# Substitutions in a minibinder against a Bacillota core-binding domain protein

The binder covered a largely helical surface of a core-binding (CB) domain-containing protein from Bacillota, where aromatic and aliphatic side chains lay between acidic loops. The effects reported here came from a structure prediction model, with structures and outcomes alike computed rather than measured, and real binding may differ.

Target sequence: MPAYRDKERNTWYSSFKYKDWSGKSRSKTKRGFATKKEAQNWENQFKLREFHELDMRFDKFYKLYLEYCQKRFKLNTVKTKDQIFTFHILTFFEEKRMNEITPAMVTAWQNILLDERDDENRSYSMTYLKTIHNQLSAIFNHACRFYNLPKNPARTVGNTG

Starting binder sequence: MSEELRKMLIRYYERRVEIFSKRAQKLQARYRKNGGSGNGAKIKKKIRRVMRLRNRLQRKLIKALRQ

The binder had 67 residues in two helices, and every residue numbered 86 or higher below belongs to the target. Helix 1 ran across target F87, T91, F92, M105 and I112, while helix 2 reached the loop around D118 and D119. Each candidate was built on the best design so far and compared with it.

1. L5->F replaced a helix 1 leucine that rested against target M105. It yielded a binder predicted to grip the target less firmly than the starting design. No reliable binding pose emerged, so the new contacts were unknown, but a rigid ring may have been too bulky here.

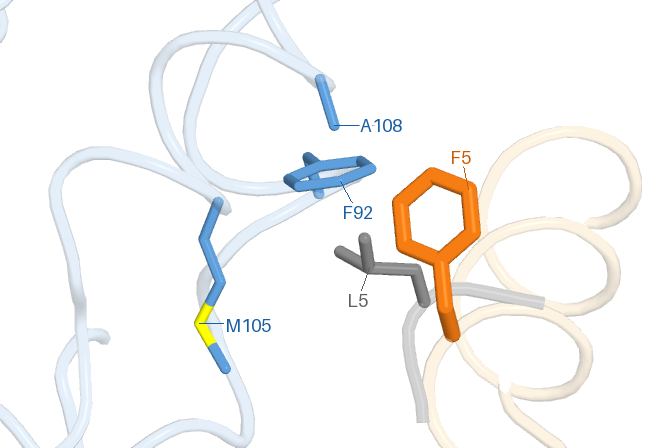
L5->F near target F92, M105 and A108, with the old side chain gray, the new one orange and target residues blue. Only one of the repeated predictions is pictured each time, with dashes for its possible hydrogen bonds; the text goes by what most predictions agree on, which may be fewer bonds.

2. R11->A removed a helix 1 arginine that lay against target E95 and formed a salt bridge with it. According to the prediction, the variant bound worse than the starting design. Its position on the target was uncertain. Alanine presumably lacked the reach and polarity to engage this acidic edge.

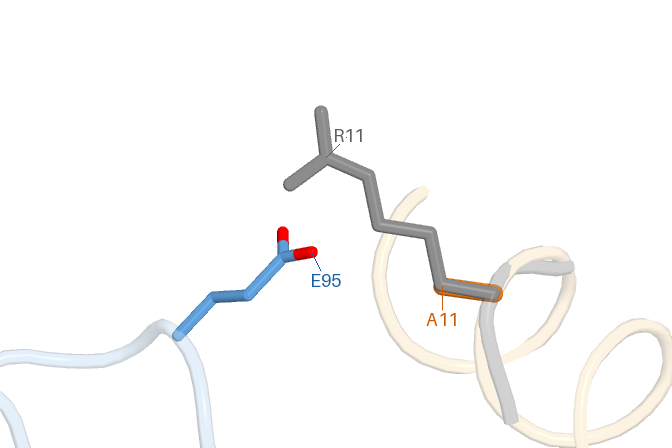
R11->A beside target E95.

3. M8->E, R16->A and R56->T were made together. M8 had touched target F92, K96 and M105, while R56 in helix 2 only grazed R117 and N121. R16 had contacted F87 and T91, hydrogen bonded to H88 and the F87 backbone, and paired with E116. The variant was expected to show much weaker binding than the starting design. The model could not place it dependably. A charge in the greasy patch and the loss of R16's contacts were both plausible, inseparable causes.

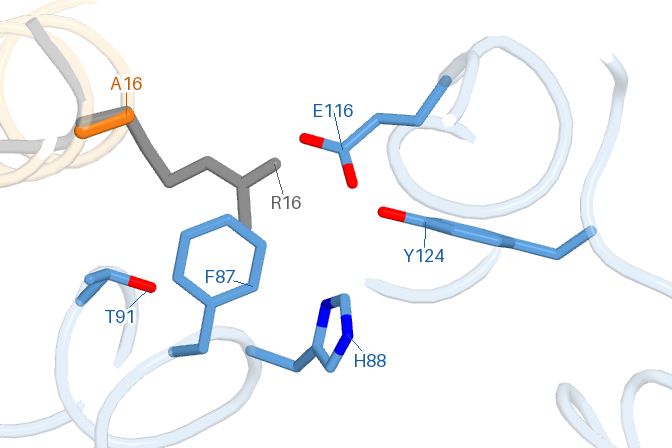
R16->A overlaid on the earlier pose, with target F87, H88, T91, E116 and Y124.

4. E4->Q, M8->F and Y12->N altered one face of helix 1. E4 had touched target M105 and formed a salt bridge with K96, and M8 had lain against both and F92. Y12 had covered T91, F92 and I112 and hydrogen bonded to E116. In the model, the variant performed far worse than the starting design and found no definite pose. Together, the substitutions probably disturbed the central packing and its polar anchors.

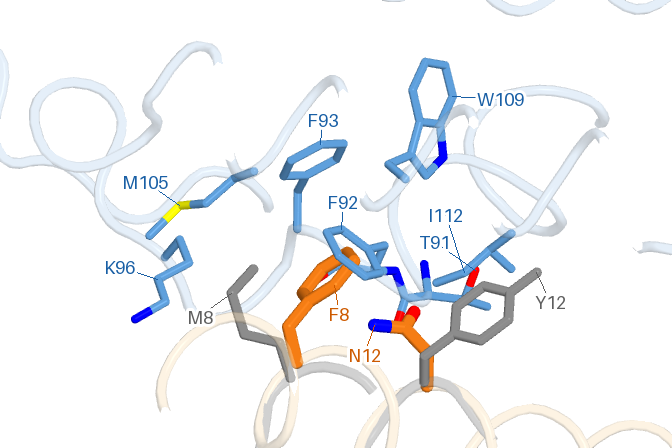
M8->F and Y12->N overlaid on the earlier pose, with target F92, M105, I112 and neighbors.

5. E4->R reversed the charge paired with target K96. R15->H shortened a residue that had formed salt bridges with E94 and E95 and hydrogen bonded to the T91 backbone. The variant lost much of its predicted affinity, and its pose was unresolved. Arginine could have repelled K96, and a mostly neutral histidine could have served the glutamates poorly, but neither effect was isolated.

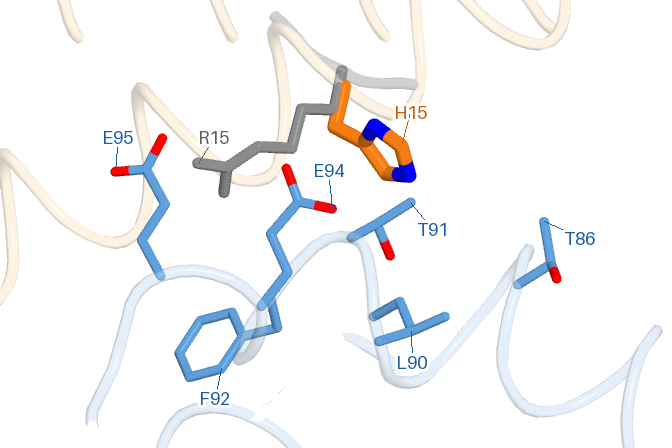
R15->H overlaid on the earlier pose, with target T91, E94, E95 and neighbors.

6. R16->K kept the positive charge at the position that contacted target F87, H88, T91 and E116. The binder bearing it was predicted to stick far better than the starting design, and it became the best design so far. Lysine retained those contacts except the H88 hydrogen bond. Elsewhere, binder R56 gained a salt bridge with target D115, and E4 no longer packed against K96. The slimmer side chain may have let both helices settle more favorably.

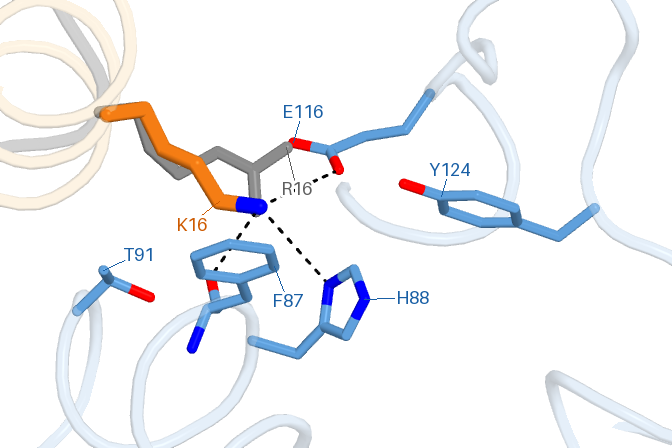
R16->K among target F87, H88, T91, E116 and Y124.

7. R49->F replaced a helix 2 arginine that, in the K16 design, formed a salt bridge with target E120. It yielded a binder with a weaker modelled grip than the best design so far. Phenylalanine only brushed D119, and binder Y12 stopped packing against E116. An aromatic ring probably had little to offer this acidic loop.

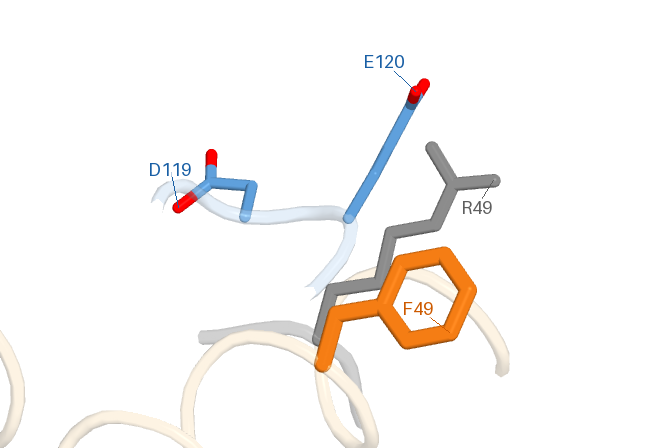
R49->F beside target D119 and E120.

8. R15->M removed the charge from a residue that lay on target T91 and paired with E94. According to the prediction, the variant bound far worse than the best design so far. Methionine touched both residues but could form no salt bridge, and binder Y12 lost its packing against E116. This single substitution suggested that position 15 needed a positive charge as well as length.

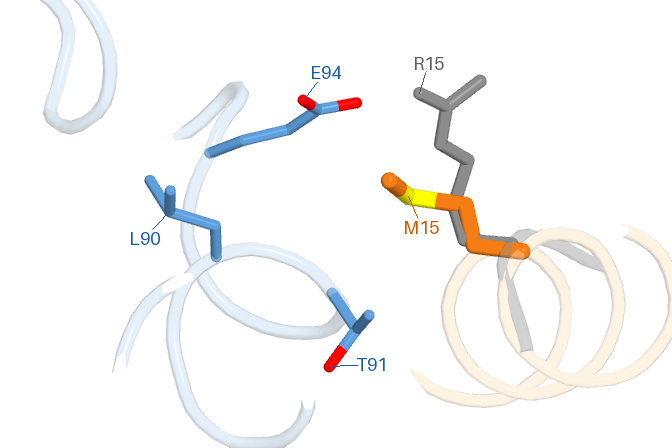
R15->M with target L90, T91 and E94.

9. Y12->K and Y13->W changed adjacent helix 1 residues. Y12 had lain against target T91, F92 and I112 and hydrogen bonded to E116, whereas Y13 scarcely reached I112. Much weaker binding was expected than for the best design so far. No trustworthy pose was obtained. Losing the central ring seemed the likelier cause, although the tryptophan could have contributed.

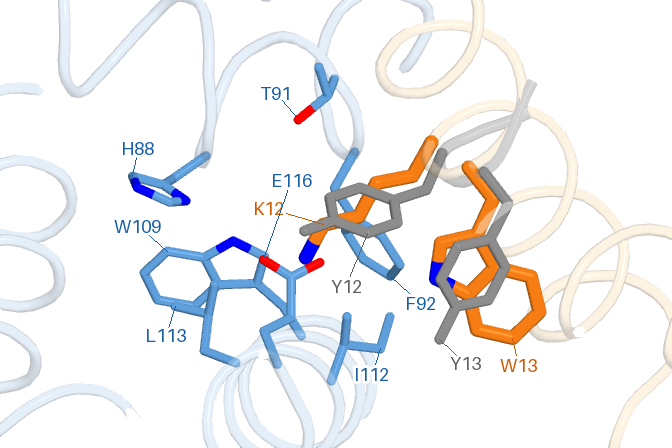
Y12->K and Y13->W overlaid on the earlier pose, with target F92, I112, E116 and neighbors.

10. K16->R restored the original residue facing target F87, T91 and E116, and K60->E reversed a helix 2 charge paired with D115. The variant performed far worse in the model than the best design so far. R16 kept the backbone hydrogen bond and salt bridge but no longer packed on F87. E60 made no lasting contact, and binder R56 also let go of D115. Arginine had already been the poorer choice at position 16, and an acid near D115 probably added to the loss.

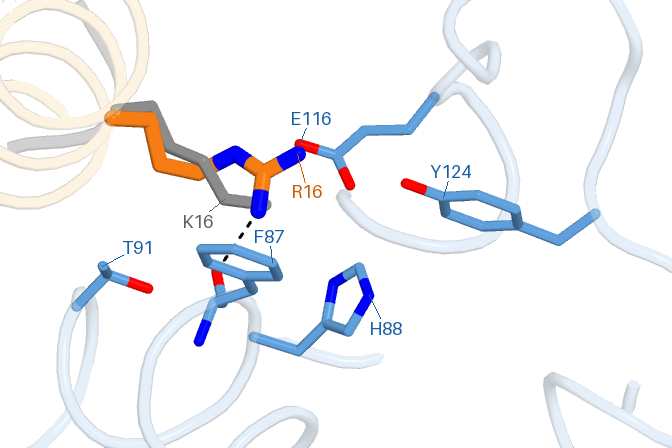
K16->R among target F87, H88, T91, E116 and Y124.

11. M8->Y, R49->A and L53->R spanned both helices. M8 had touched target F92, F93, K96 and M105, R49 had paired with E120, and L53 had rested on R117, D118 and D119. The variant lost a large part of its computed affinity. R53 gained a salt bridge with D119 and hydrogen bonds to Y124 and the R117 backbone, while A49 hardly reached the loop. Y8 missed F93, and binder E4 and L5 came away from M105. The new polar contacts apparently did not offset the losses.

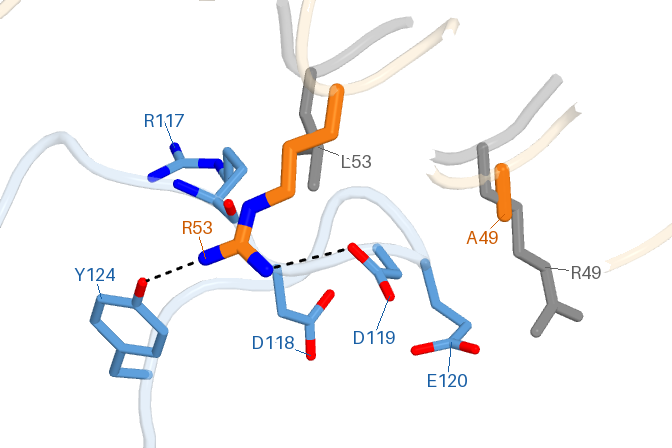
L53->R and R49->A with target R117, D118, D119, E120 and Y124.

12. R15->Y replaced the partner of target E94. R56->H replaced a residue that touched the like-charged R117 and held D115 through a salt bridge and a backbone hydrogen bond. The binder bearing both was predicted to stick far worse than the best design so far, and its placement was unclear. Removing a positive charge from each helix probably weakened both acidic anchor points.

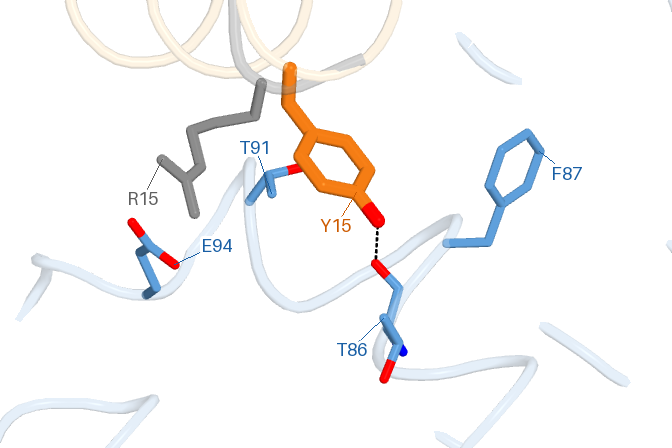
R15->Y overlaid on the earlier pose, with target T86, F87, T91 and E94.

13. K16->M removed the amine that bonded to target E116 and the F87 backbone, and L53->S shrank the residue resting on the R117 to D119 loop. The pair yielded a binder predicted to grip about as firmly as the best design so far, and was not kept. M16 still lay against F87 and T91, S53 only skimmed D118, and binder R56 released D115. The contacts did not explain this tolerance, but a slim side chain may have mattered more than charge at position 16.

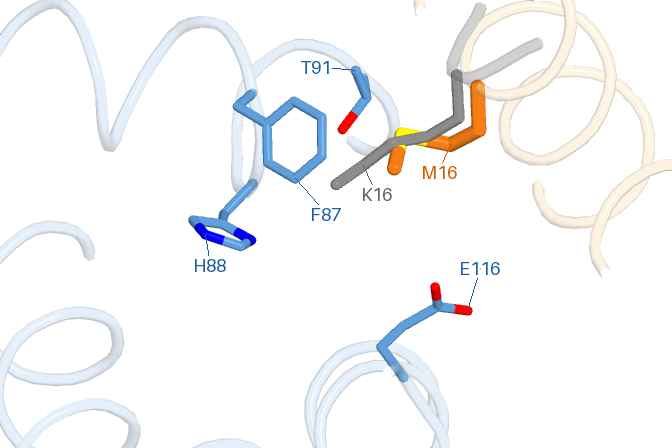
K16->M among target F87, H88, T91 and E116.

14. R11->H replaced the salt bridge partner of target E95, and N34->A changed a helix 1 residue with no persistent target contact. According to the prediction, the variant bound far better than the best design so far, and both substitutions were carried forward. H11 lay against E94 and E95 and hydrogen bonded to E94, while A34 stayed clear of the target. Binder E4 moved near the like-charged E100, and L53 left D119. Histidine may have fitted the acidic edge more snugly and alanine may have steadied the helix, but their contributions were not separated.

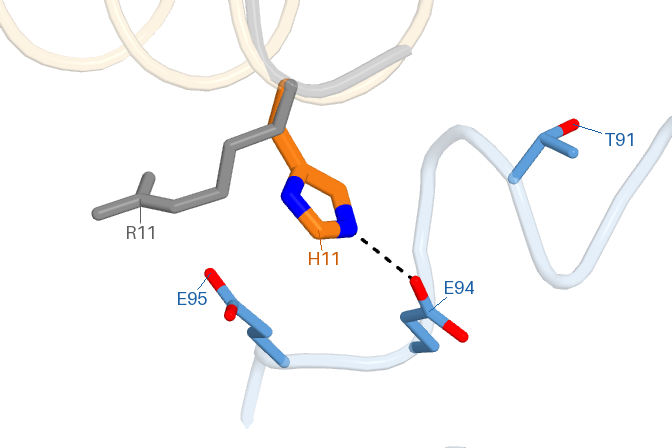
R11->H with target T91, E94 and E95.

15. L5->I changed the residue on target M105, while R49->A and L57->H changed helix 2 residues that by now only grazed D119 and E116, respectively. The variant was expected to show stronger binding than the best design so far, and all three substitutions were retained. I5 touched A104 as well as M105, A49 remained marginal, and H57 hydrogen bonded to E116. Binder K16 lost its E116 salt bridge and its T91 contact. The wider packing and new hydrogen bond may have outweighed these losses, though no substitution could be credited alone.

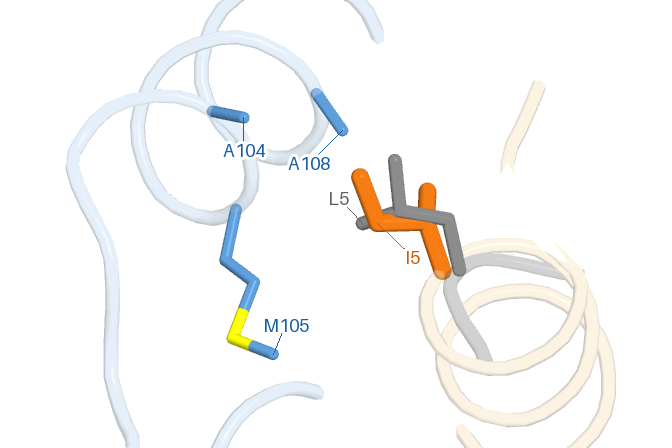
L5->I with target A104, M105 and A108.

16. I5->W enlarged the residue on target A104 and M105, and M8->Q introduced a polar group against F92, F93, K96 and M105. In the model, the variant performed far worse than the best design so far. W5 lay against F92, A108 and I112 instead, and Q8 hydrogen bonded to K96 and the F92 backbone. Neither touched M105, and binder E4 lost its K96 salt bridge. This end of helix 1 had apparently shifted off its nonpolar seat.

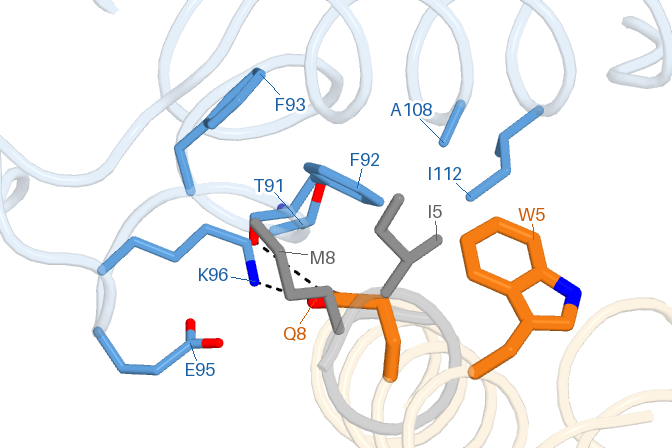
I5->W and M8->Q with target F92, K96, A108, I112 and neighbors.

17. L9->T shortened the helix 1 residue on target I112, and R59->V changed a helix 2 position without a stable target contact. The variant roughly kept its predicted affinity and was not adopted. T9 still touched I112, V59 stayed off the target, and binder I5 gained contact with A108. A smaller side chain seemed sufficient at position 9.

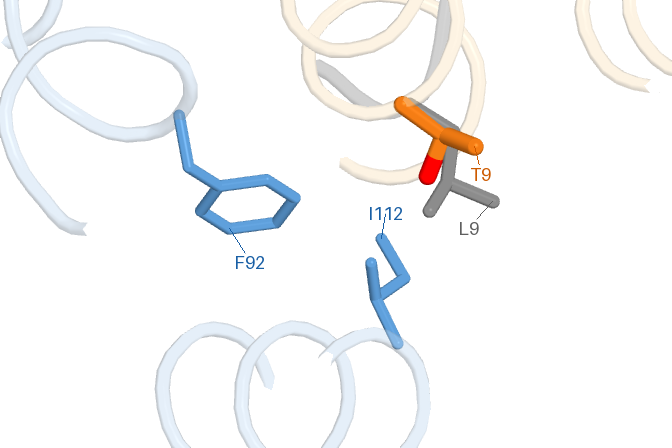
L9->T with target F92 and I112.

18. L9->T, again facing target I112, was combined with Y12->H at the residue that covered T91, F92 and I112 and bonded to E116. The binder bearing both was predicted to stick about as well as the best design so far, which remained in place. T9 and H12 preserved those contacts, and H12 added a hydrogen bond to T91. Binder K16 regained its E116 salt bridge but stopped packing on F87. Histidine probably sufficed because, like tyrosine, it offered a flat ring that could hydrogen bond.

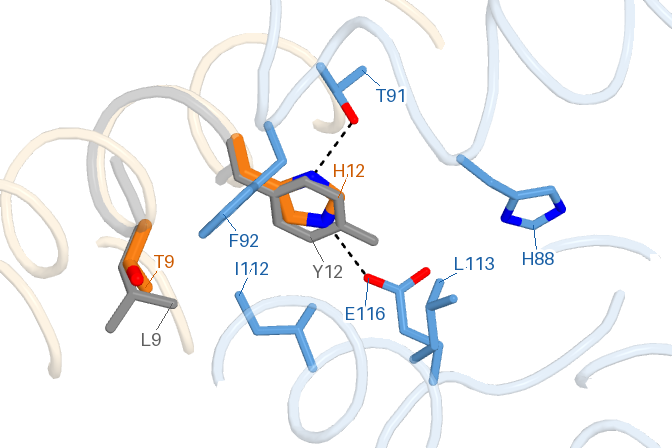
Y12->H and L9->T with target T91, F92, I112, E116 and neighbors.

19. A24->I in helix 1, with R59->V and I62->A in helix 2, changed residues that made no sustained contact with the target. They yielded a binder whose computed grip was about as firm as that of the best design so far, and were not kept. The new side chains also stayed away from the target, which probably explained the lack of effect.

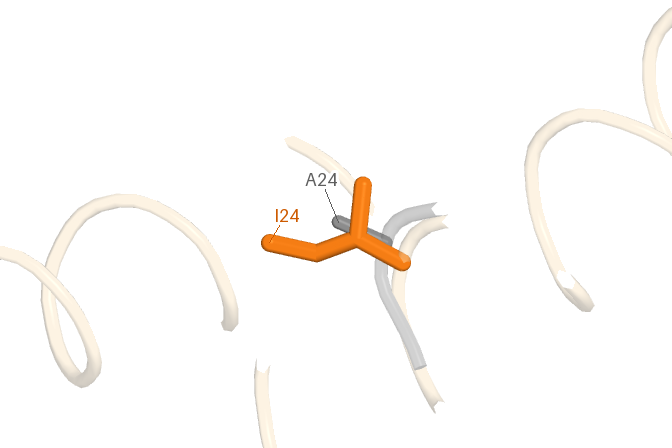
A24->I, with no target residue close enough to be drawn.

The best design overall was candidate 15, carrying L5->I, R11->H, K16 from R16->K, N34->A, R49->A and L57->H. It was predicted to bind far better than the starting design, and its interface was modelled with confidence.

Final binder sequence: MSEEIRKMLIHYYERKVEIFSKRAQKLQARYRKAGGSGNGAKIKKKIRAVMRLRNRHQRKLIKALRQ

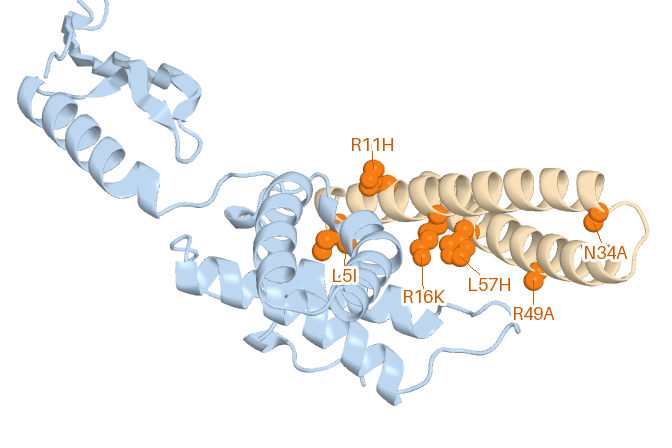
The final complex, with the target pale blue, the binder pale orange and side chains that differ from the start as orange spheres.

The predictions favored a helix 1 face with aliphatic side chains at binder positions 5 and 8 over target M105 and F92, and a hydrogen bonding ring, tyrosine or histidine, at position 12 between F92, I112 and E116. Leucine or threonine served at position 9. Lysine was preferred to arginine at position 16, where methionine also appeared tolerable, and binder I19, F20 and R23 covered target F87 in the final model.

Around this core, the predictions favored polar partners for the target's acids, most clearly R15 for E94. The best design also set H11 against E94 and E95, H57 against E116, and R56 and K60 against D115, with E4 paired to K96, although these were changed only in combinations or partly tested. The predictions argued against alanine at position 11, an uncharged residue at 15, and phenylalanine at 5 or 49. On the weaker evidence of combined substitutions, they also disfavored aromatic or polar residues at position 8, loss of the ring at 12, and an acid at 60.